Mutations in an antibody Fv modelled against a BrnT family toxin

The target is a bacterial toxin of the BrnT family, the toxic partner in a toxin–antitoxin system.

Target sequence: MHYIHTIDGVKPTFDPKKNAINLRRHKVSLTEGDGVLNDPLALTIEDDTAEGEQRFISIGMNSFGRLMVVVYTHRGENLRFISVRHAEPKERRAYEKGI

The site spans several strands, a short helical stretch and neighbouring loops, and it combines acidic residues with exposed aromatic and aliphatic side chains. The binder is an antibody Fv of 222 residues.

Starting design: VH: QVQLQESGPGLVAPSQSLSITCTVSGFSLTDKNVNWVRQPPGKGLEWLGMIWRKGSTNYNSALKSRLSISKDNSKSQVFLKMNSLHTDDTARYYCARQGNLRMDYWGQGTTVTVSS VL: DIVLTQSPASLSASVGETVTITCRASGNIQKHLAWYQQKQGKSPQLLVYYASKLADGVPSRFSGSGSGTQYSLKINSLQPDDFGSYYCQHVSNEKTFGGGTKLEIK

Predicted starting complex, target first:
């Protein structure tokens, strides 16, 4: 099973190899992105550095109330998390302004 | 100001290839992705594919075997090629710039008729 | 892959009325949806992106809403210039369009 049901009907999945890389680089699990896409105040843009695969970047509150930045893609009807990290001060300011 | 302009052959015979050029101005092809979209007469919009600013391509999976998109950044031109034409490939063909979560600027389109 | 189903396929309304056009996705598209207006013989023009954000220059009588699989475009106080076709689009790897809605003003 590549996805789990959520309020919006689809819960993101992740690649274990990508999770290991994310843990090494950012010291957080990809699972800490849970809830970010359900934040009604989340800010979303296209990832302009991606090539050949449409990726998105969302800044939002996770299920534990921490502000995270999530990089993800659509795979058919599934979402796949690529990267999760804590928001930096500039990103937090953007989120708080709602821009 | 951002502009896109399509130029194509007008009339093409079945089984031949279609080549359309999209000439852009007001932005660089190294900064923005560009989409191709078509619209058969009286019908809806169909996405054909996209070329990324660094040159990768994505295609509509139903048409992928017949499509090729390329570009020349220095000439500000994007190219669409479609092989093995059928009469149902008759349509107005558009190029459109990819903006953040939308296609923000569209060309006027060029009509291609596939007929004997 | 995601299929977008627009409804209604066509509708007629009078100047000054409010209309709503819907777009249903076959799976959750996370508000990655845009709306376009196409007047007869013209290119499509962007109205709304990210489900609810108005493009520059679009009158505030247009509004988009929705999440998950259900999305809507609402037009308050219809003007004569609003007639034409409307398309929703899933903005993802395959940038699928809905089938369109033709709006005729009486």
């Amino acid at each position: 099973m590549h996805y789990i049901h959520t309020i919006d009907g689809v819960k993101p999945t992740f690649d274990p190899k990508k999770n290991a890389i994310n843990l090494r680089r950012h010291k957080v699990s990809l699972t800490e992105g849970d809830g970010v896409l359900n934040d009604p105040l989340a800010l979303t843009i296209e990832d302009d550095t991606a090539e050949g695969e449409q990726r998105f970047i969302s800044i939002g509150m996770n299920s534990f109330g921490r502000l995270m930045v999530v990089v993800y893609t659509h795979r058919g009807e599934n979402l796949r998390f690529i990267s999760v990290r804590h928001a930096e001060p500039k990103e937090r300011r953007a989120y708080e302004k709602g821009i | 100001q951002v502009q896109l302009q399509e130029s194509g052959p007008g009339l093409v015979a079945p089984s031949q290839s279609l080549s359309i050029t999209c000439t852009v101005s007001g932005f660089s092809l190294t900064d923005k992705n560009v989409n191709w979209v078509r619209q058969p007469p009286g019908k809806g919009l169909e996405w054909l594919g996209m070329i990324w600013r660094k040159g990768s391509t994505n295609y509509n999976s139903a048409l992928k075997s017949r499509l090729s998109i390329s570009k020349d950044n220095s000439k500000s031109q994007v190219f669409l090629k479609m092989n093995s034409l059928h009469t149902d490939d008759t349509a107005r063909y558009y190029c459109a710039r990819q903006g953040n979560l939308r296609m923000d600027y569209w060309g006027q389109g060029t009509t291609v008729t596939v007929s004997s | 892959d995601i299929v977008l189903t627009q409804s209604p396929a066509s509708l007629s309304a009078s100047v000054g009325e409010t209309v709503t056009i819907t777009c249903r996705a076959s799976g959750n598209i996370q508000k990655h949806l845009a709306w376009y207006q196409q007047k007869q013989g013209k290119s499509p023009q962007l109205l709304v992106y990210y489900a609810s954000k108005l493009a520059d220059g679009v009158p505030s009588r247009f509004s988009g809403s929705g999440s998950g699989t259900q999305y809507s475009l609402k037009i308050n106080s219809l003007q004569p210039d609003d007639f034409g076709s409307y398309y929703c689009q899933h903005v993802s790897n395959e940038k699928t369009f809905g089938g369109g809605t033709k709006l005729e003003i009486k």

All structures and effects on binding described here are inferred by computation, and none has been observed in an experiment. Numbering is sequential along each chain and follows no antibody numbering scheme. Binder residues are labelled VH or VL, and unlabelled residues belong to the target. Each candidate is made from, and compared with, the incumbent, meaning the best design up to that point.

(1) The first candidate combines VH Asn100Leu and VL Ser92Arg. VH Asn100, in CDR-H3, lies against Ile45 and hydrogen-bonds to the backbone of Glu46, while VL Ser92, in CDR-L3, rests on His74. The pair is predicted to destabilize the complex, and no reliable binding mode emerges. Leucine has no polar side-chain group to offer the target backbone, and arginine may be too large for the space beside His74, but the two effects cannot be separated.

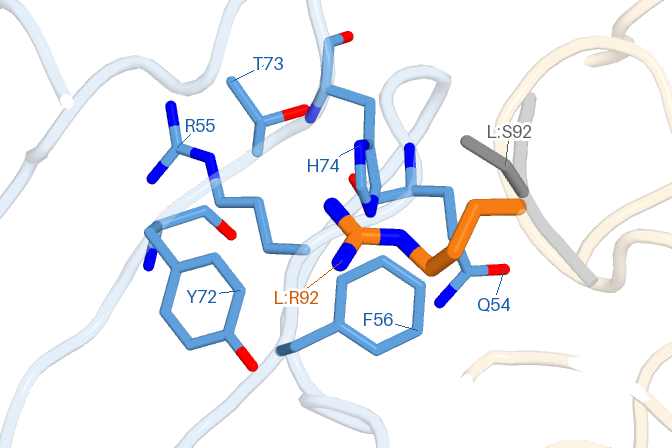
VL Ser92Arg laid onto the earlier design's pose near Gln54, Phe56, Tyr72 and His74, with the old side chain in gray, the new one in orange and target residues in blue. In every panel, a dashed line is a polar contact in that particular model; the text follows the consensus of the predictions, so the two can differ.

(2) VH Ser56Asn alters a CDR-H2 residue that sits against Glu51 and hydrogen-bonds to it through both backbone and side chain. The mutation is predicted to be deleterious. The model cannot place this candidate with confidence. Asparagine is also a hydrogen-bond donor, so the result suggests that the short reach of the serine hydroxyl matters more here than polarity alone.

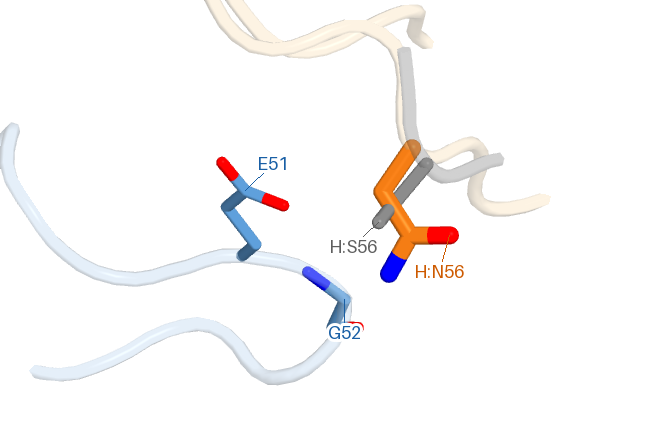
VH Ser56Asn beside Glu51 and Gly52.

(3) VH Asn100His, made alone, replaces the amide that lies on Ile45 and bonds to the Glu46 backbone. It is expected to hurt binding, and the position of the Fv on the target becomes uncertain. A rigid imidazole probably cannot present its donor to the strand as the smaller amide does. This reading also fits candidate 1, in which leucine removes the donor altogether.

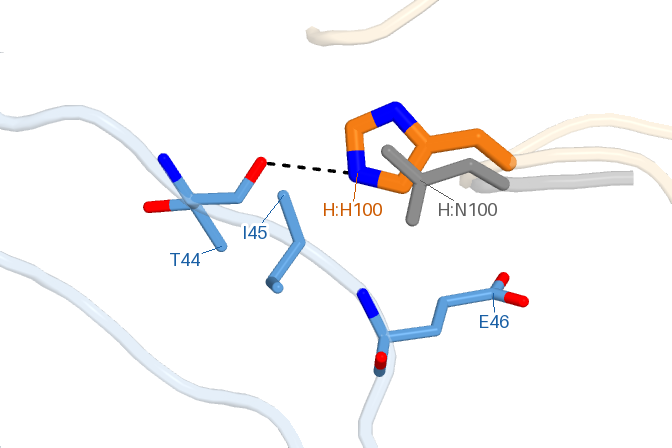
VH Asn100His next to Thr44, Ile45 and Glu46.

(4) VL Val91Pro changes a CDR-L3 residue that only grazes Phe56. The change is predicted to be harmful and yields no dependable model of the complex. So slight a contact does not explain the loss. Proline removes the backbone NH and restricts the main chain, which may distort the loop.

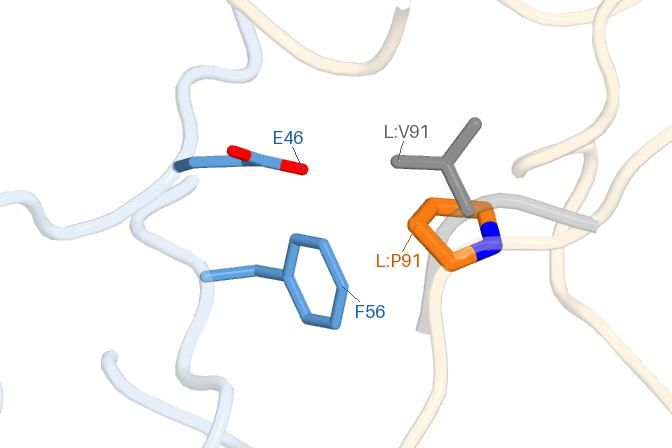
VL Val91Pro with Glu46 and Phe56.

(5) VH Gly55Pro falls in the CDR-H2 turn, where the glycine makes marginal contact with Glu51. This mutation is predicted to destabilize the complex, leaving its geometry unresolved. Glycine can adopt backbone angles that are closed to proline, so a likely cause is a reshaped turn that displaces VH Lys54 and VH Ser56, both of which hold Glu51.

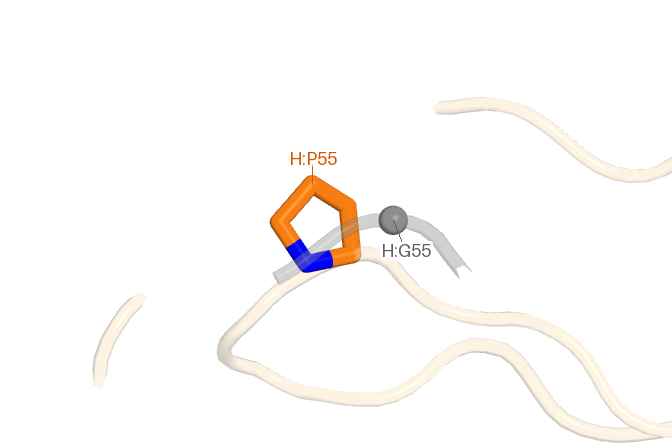
VH Gly55Pro, with no target residue near enough to be drawn.

(6) VL Gly27Ile adds a branched side chain at a CDR-L1 position that has no consistent contact with the target. The mutation is predicted to be neutral, and the starting design remains the incumbent. The isoleucine does reach Glu77, but a hydrocarbon resting on a charged loop residue at the rim of the site probably gains little.

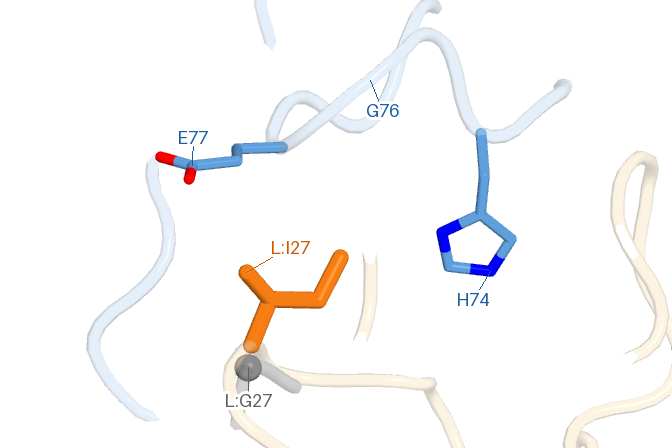
VL Gly27Ile near His74, Gly76 and Glu77.

(7) VL Ser92Ala removes the hydroxyl from the CDR-L3 residue that rests on His74. It is predicted to stabilize the complex greatly, and this candidate becomes the incumbent. The alanine lies against both Phe56 and His74, and the backbone of neighbouring VL Val91 gains a hydrogen bond to Gln54. The serine has no hydrogen bond to the target, so a methyl group may fit these rings without the cost of burying a hydroxyl. A preference for a small, nonpolar residue would also be consistent with the arginine result in candidate 1.

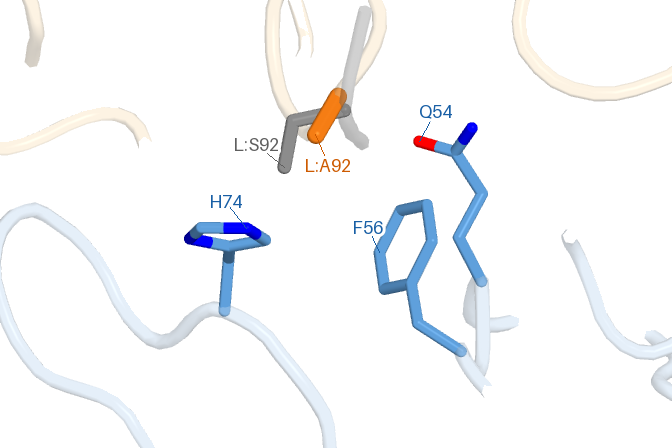
VL Ser92Ala with Gln54, Phe56 and His74.

(8) VH Lys54His replaces a CDR-H2 residue that lies along Glu51 and hydrogen-bonds to it through the main chain. The mutation is predicted to be strongly deleterious, and no trustworthy arrangement of the complex is found. Histidine is shorter, stiffer and mostly uncharged at neutral pH, so it probably complements this acidic loop less well than a flexible, positive lysine.

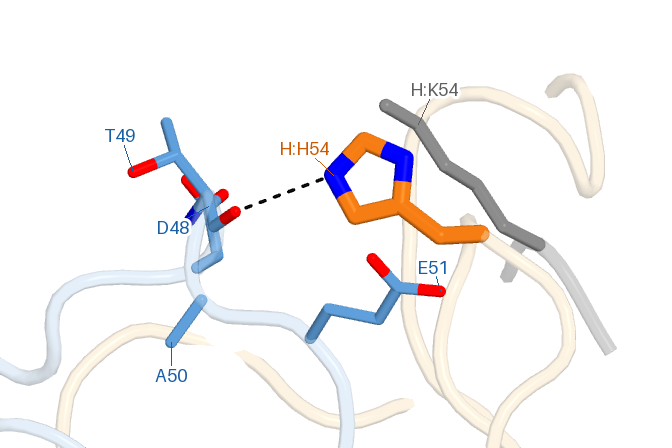
VH Lys54His beside the target loop from Asp48 to Glu51.

(9) VL Asn28Leu affects a CDR-L1 residue that, in the incumbent, just brushes Gly9 and Val10. It is predicted to be harmless but brings no gain, and it is not kept. The leucine finds no lasting contact, and VL Gln30 loses its contact with Leu79. Position 28 appears too peripheral for added hydrophobicity to matter.

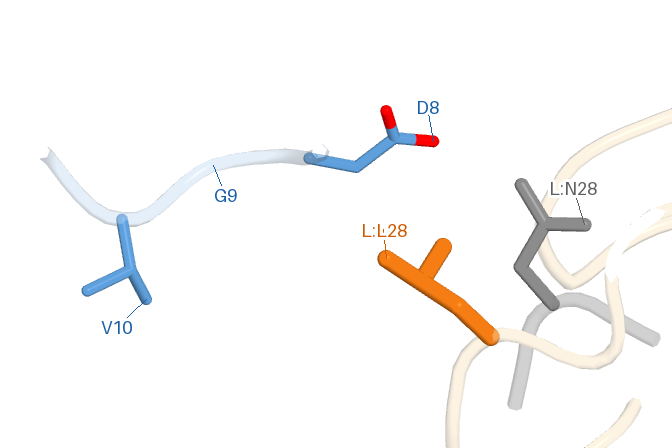
VL Asn28Leu near Asp8, Gly9 and Val10.

(10) VL Lys31Phe changes another CDR-L1 residue, one in light contact with Pro40. This mutation is expected to help binding and joins VL Ser92Ala in the incumbent. The phenyl ring covers Asn38, Asp39 and Pro40, although VH Asn100 no longer packs against Glu46. Aromatic rings pair well with proline and can lie flat on peptide groups, so the benefit probably comes from burying a surface that the lysine leaves mostly open.

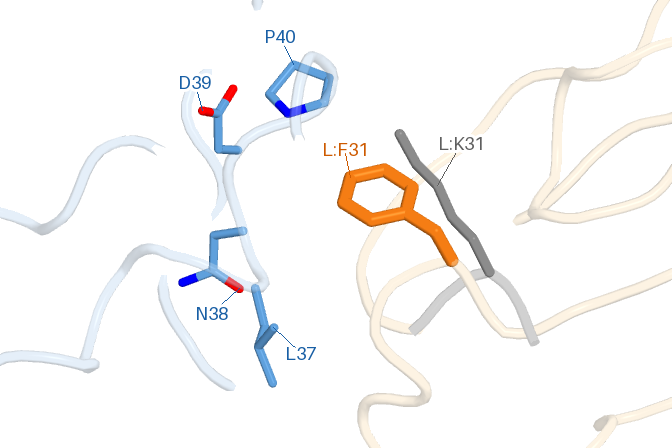
VL Lys31Phe with Leu37, Asn38, Asp39 and Pro40.

(11) VH Arg53Phe replaces a CDR-H2 arginine that lies against Asp48 and hydrogen-bonds to its backbone. The change is predicted to destabilize the complex severely, and the model no longer settles on a binding mode. Phenylalanine supplies neither a side-chain donor nor a positive charge, which probably makes it a poor partner for this acidic loop.

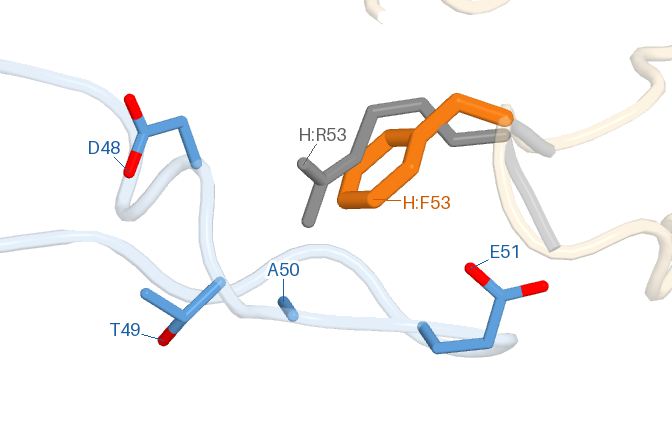
VH Arg53Phe laid onto the earlier design's pose, next to Asp48, Thr49, Ala50 and Glu51.

(12) This candidate pairs VL Gln30Phe with VL Lys95Arg. VL Gln30, in CDR-L1, lies on Leu37 and Leu79, and VL Lys95, in CDR-L3, makes only slight contact with Gln54. Together the mutations are predicted to be beneficial, and both enter the incumbent. The phenylalanine sits on the same leucines, while the arginine forms a salt bridge with Glu46 and a hydrogen bond to Gln54. An aromatic ring plausibly suits the hydrophobic patch better than an amide, and a guanidinium group can span neighbouring acceptors, but neither mutation can be credited separately.

The VH contacts shift as well. VH Trp52 trades Gly52 for Asp48, VH Arg53 gains a salt bridge with Asp48, and VH Gln98 packs against Glu46. The backbones of VH Lys54 and VH Gly55 lose their hydrogen bonds to Glu51.

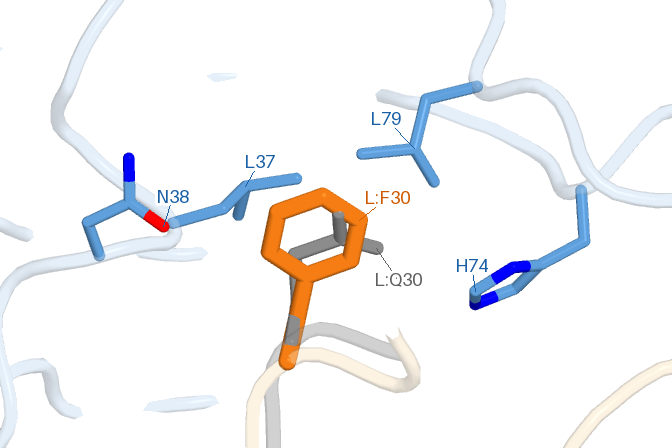
VL Gln30Phe with Leu37, Asn38, His74 and Leu79.

(13) VH Leu101His is combined with VL His32Val. VH Leu101, in CDR-H3, sits among Thr44, Glu46 and Phe56, with a main-chain hydrogen bond to Glu46. VL His32, in CDR-L1, lies against Phe56 and Tyr72 and hydrogen-bonds to the tyrosine. The combination is predicted to be very harmful, and the complex cannot be modelled with confidence. Both mutations disturb the region around Phe56, one by introducing a polar ring and the other by removing a ring and its hydrogen bond. Either or both could be responsible.

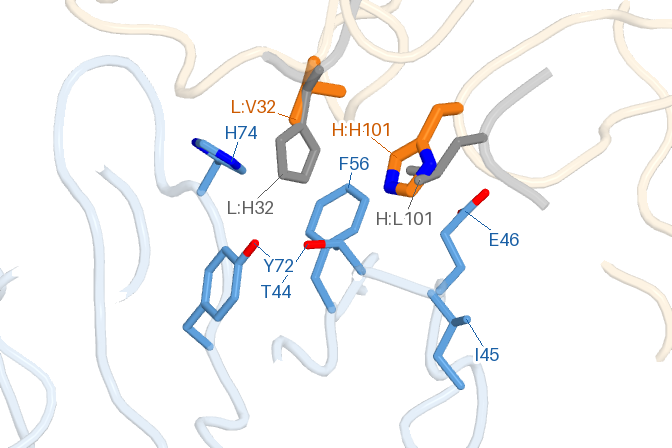
VH Leu101His and VL His32Val with Thr44, Glu46, Phe56, Tyr72 and His74.

(14) VH Asn58His and VH Gly99Tyr alter residues with little direct contact: VH Asn58, in CDR-H2, skims Gly52, and VH Gly99, in CDR-H3, skims Glu46. The pair is expected to hurt binding substantially. The histidine rests on Gln54 and hydrogen-bonds to it, whereas the tyrosine finds no stable partner. VH Trp52 gains Glu46 but loses Ala50 and Glu53, and VH Arg53 stops packing against Asp48. New contacts from VL Ala92 to Phe56 and from the VL Asn93 backbone to Gln54 do not compensate. The added bulk may loosen the hold of CDR-H2 on the acidic loop, though the share of each mutation is unknown.

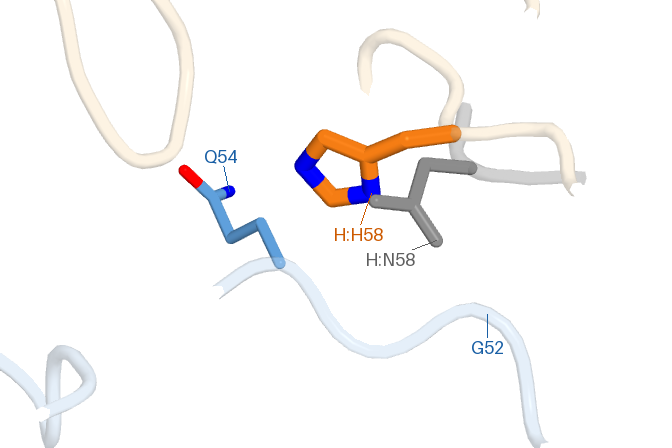
VH Asn58His near Gly52 and Gln54.

(15) VL Phe31Lys restores the original residue in place of the ring that covers Asn38, Asp39 and Pro40. The reversion is predicted to be deleterious. The lysine hydrogen-bonds to the Pro40 backbone but gives up the broad packing. VH Trp52 returns to Gly52 and the backbone bonds of VH Lys54 and VH Gly55 to Glu51 reappear, while VH Trp52 and VH Arg53 lose packing on Asp48 and VH Gln98 loses it on Glu46. Together with candidate 10, this supports a predicted preference for phenylalanine over lysine in two different backgrounds.

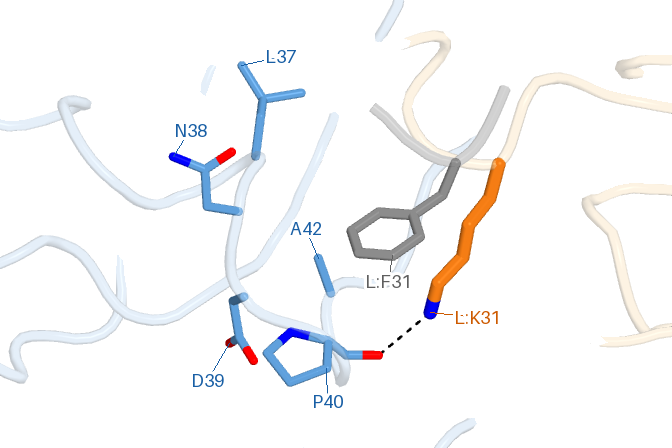
VL Phe31Lys with Leu37, Asn38, Asp39, Pro40 and Ala42.

(16) VH Trp52Tyr shrinks the CDR-H2 aromatic that contacts Asp48, Ala50, Glu53 and Gln54. The effect is predicted to be neutral, and the incumbent keeps its tryptophan. The tyrosine exchanges that packing for a hydrogen bond to Gln54, and VH Ser56 loses its side-chain bond to Glu51. The new bond may offset these losses, but the contacts do not fully explain why so little changes.

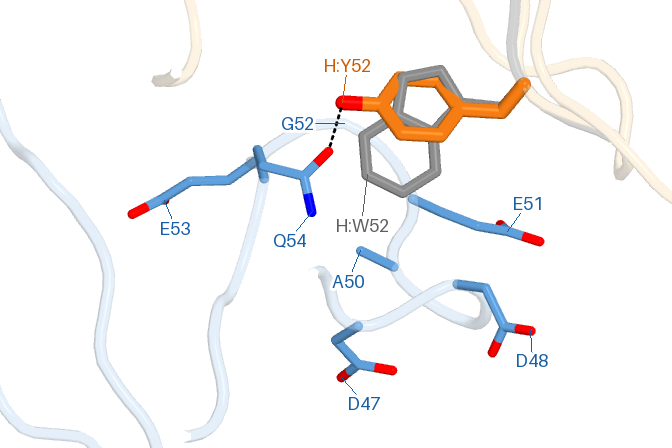
VH Trp52Tyr with Asp48, Ala50, Glu51, Glu53 and Gln54.

(17) VL Phe31Glu is made together with VL Asn93Ile. VL Phe31 lies over Asn38, Asp39 and Pro40, and VL Asn93, in CDR-L3, hydrogen-bonds to the Gln54 backbone. The candidate is predicted to destabilize the complex markedly, and its placement on the target is unreliable. Glutamate removes the ring and would bring a negative charge near Asp39, while isoleucine cannot make the side-chain hydrogen bond. Both are plausible causes, and this candidate does not distinguish them.

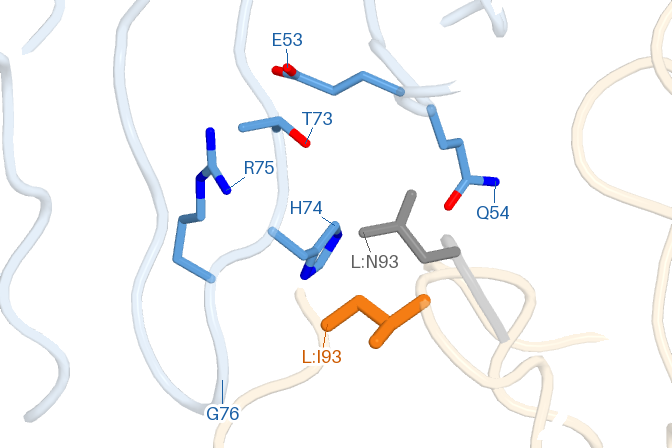
VL Asn93Ile near Glu53, Gln54, His74 and Arg75.

The best design overall is candidate 12, which carries VL Gln30Phe, VL Lys31Phe, VL Ser92Ala and VL Lys95Arg with an unchanged VH. It is predicted to form a far more stable complex than the starting design, although confidence in its modelled interface is only moderate.

Final design: VH: QVQLQESGPGLVAPSQSLSITCTVSGFSLTDKNVNWVRQPPGKGLEWLGMIWRKGSTNYNSALKSRLSISKDNSKSQVFLKMNSLHTDDTARYYCARQGNLRMDYWGQGTTVTVSS VL: DIVLTQSPASLSASVGETVTITCRASGNIFFHLAWYQQKQGKSPQLLVYYASKLADGVPSRFSGSGSGTQYSLKINSLQPDDFGSYYCQHVANERTFGGGTKLEIK

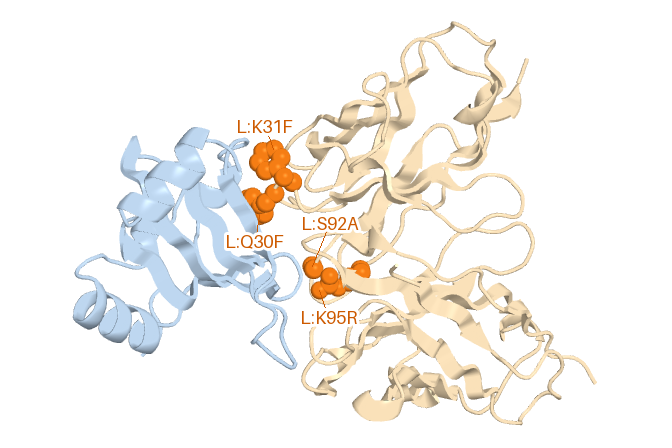
The whole final complex, with the target in pale blue, the binder in pale orange and the side chains that differ from the start as orange spheres.

Against this target, the predictions favor nonpolar packing from VL alongside positive charges and hydrogen-bond donors facing the acidic residues. The clearest preferences are a small nonpolar residue at VL 92, near Phe56 and His74, and an aromatic ring at VL 31, over Asn38 to Pro40. Phenylalanine at VL 30, on Leu37 and Leu79, and arginine at VL 95, between Glu46 and Gln54, are favored as a pair. VH Leu101 and VL His32 cover Phe56, and VL Tyr50 and VL Asn93 bond to Thr44 and the Gln54 backbone, although none of these is tested alone.

In VH, the predictions favor keeping the basic residues VH Arg53 and VH Lys54 against Asp48 and Glu51, a short hydroxyl at VH 56, and an amide at VH 100 for the backbone of Thr44 and Glu46. VH Gln98 adds a hydrogen bond to Glu46, and VH 52 accepts tryptophan or tyrosine. The predictions argue against proline at VH 55 or VL 91, against rings in place of the CDR-H2 basic residues or VH Asn100, and against enlarging VH 58 and VH 99 together. Extra hydrophobic bulk at the rim, at VL 27 or VL 28, brings no predicted gain.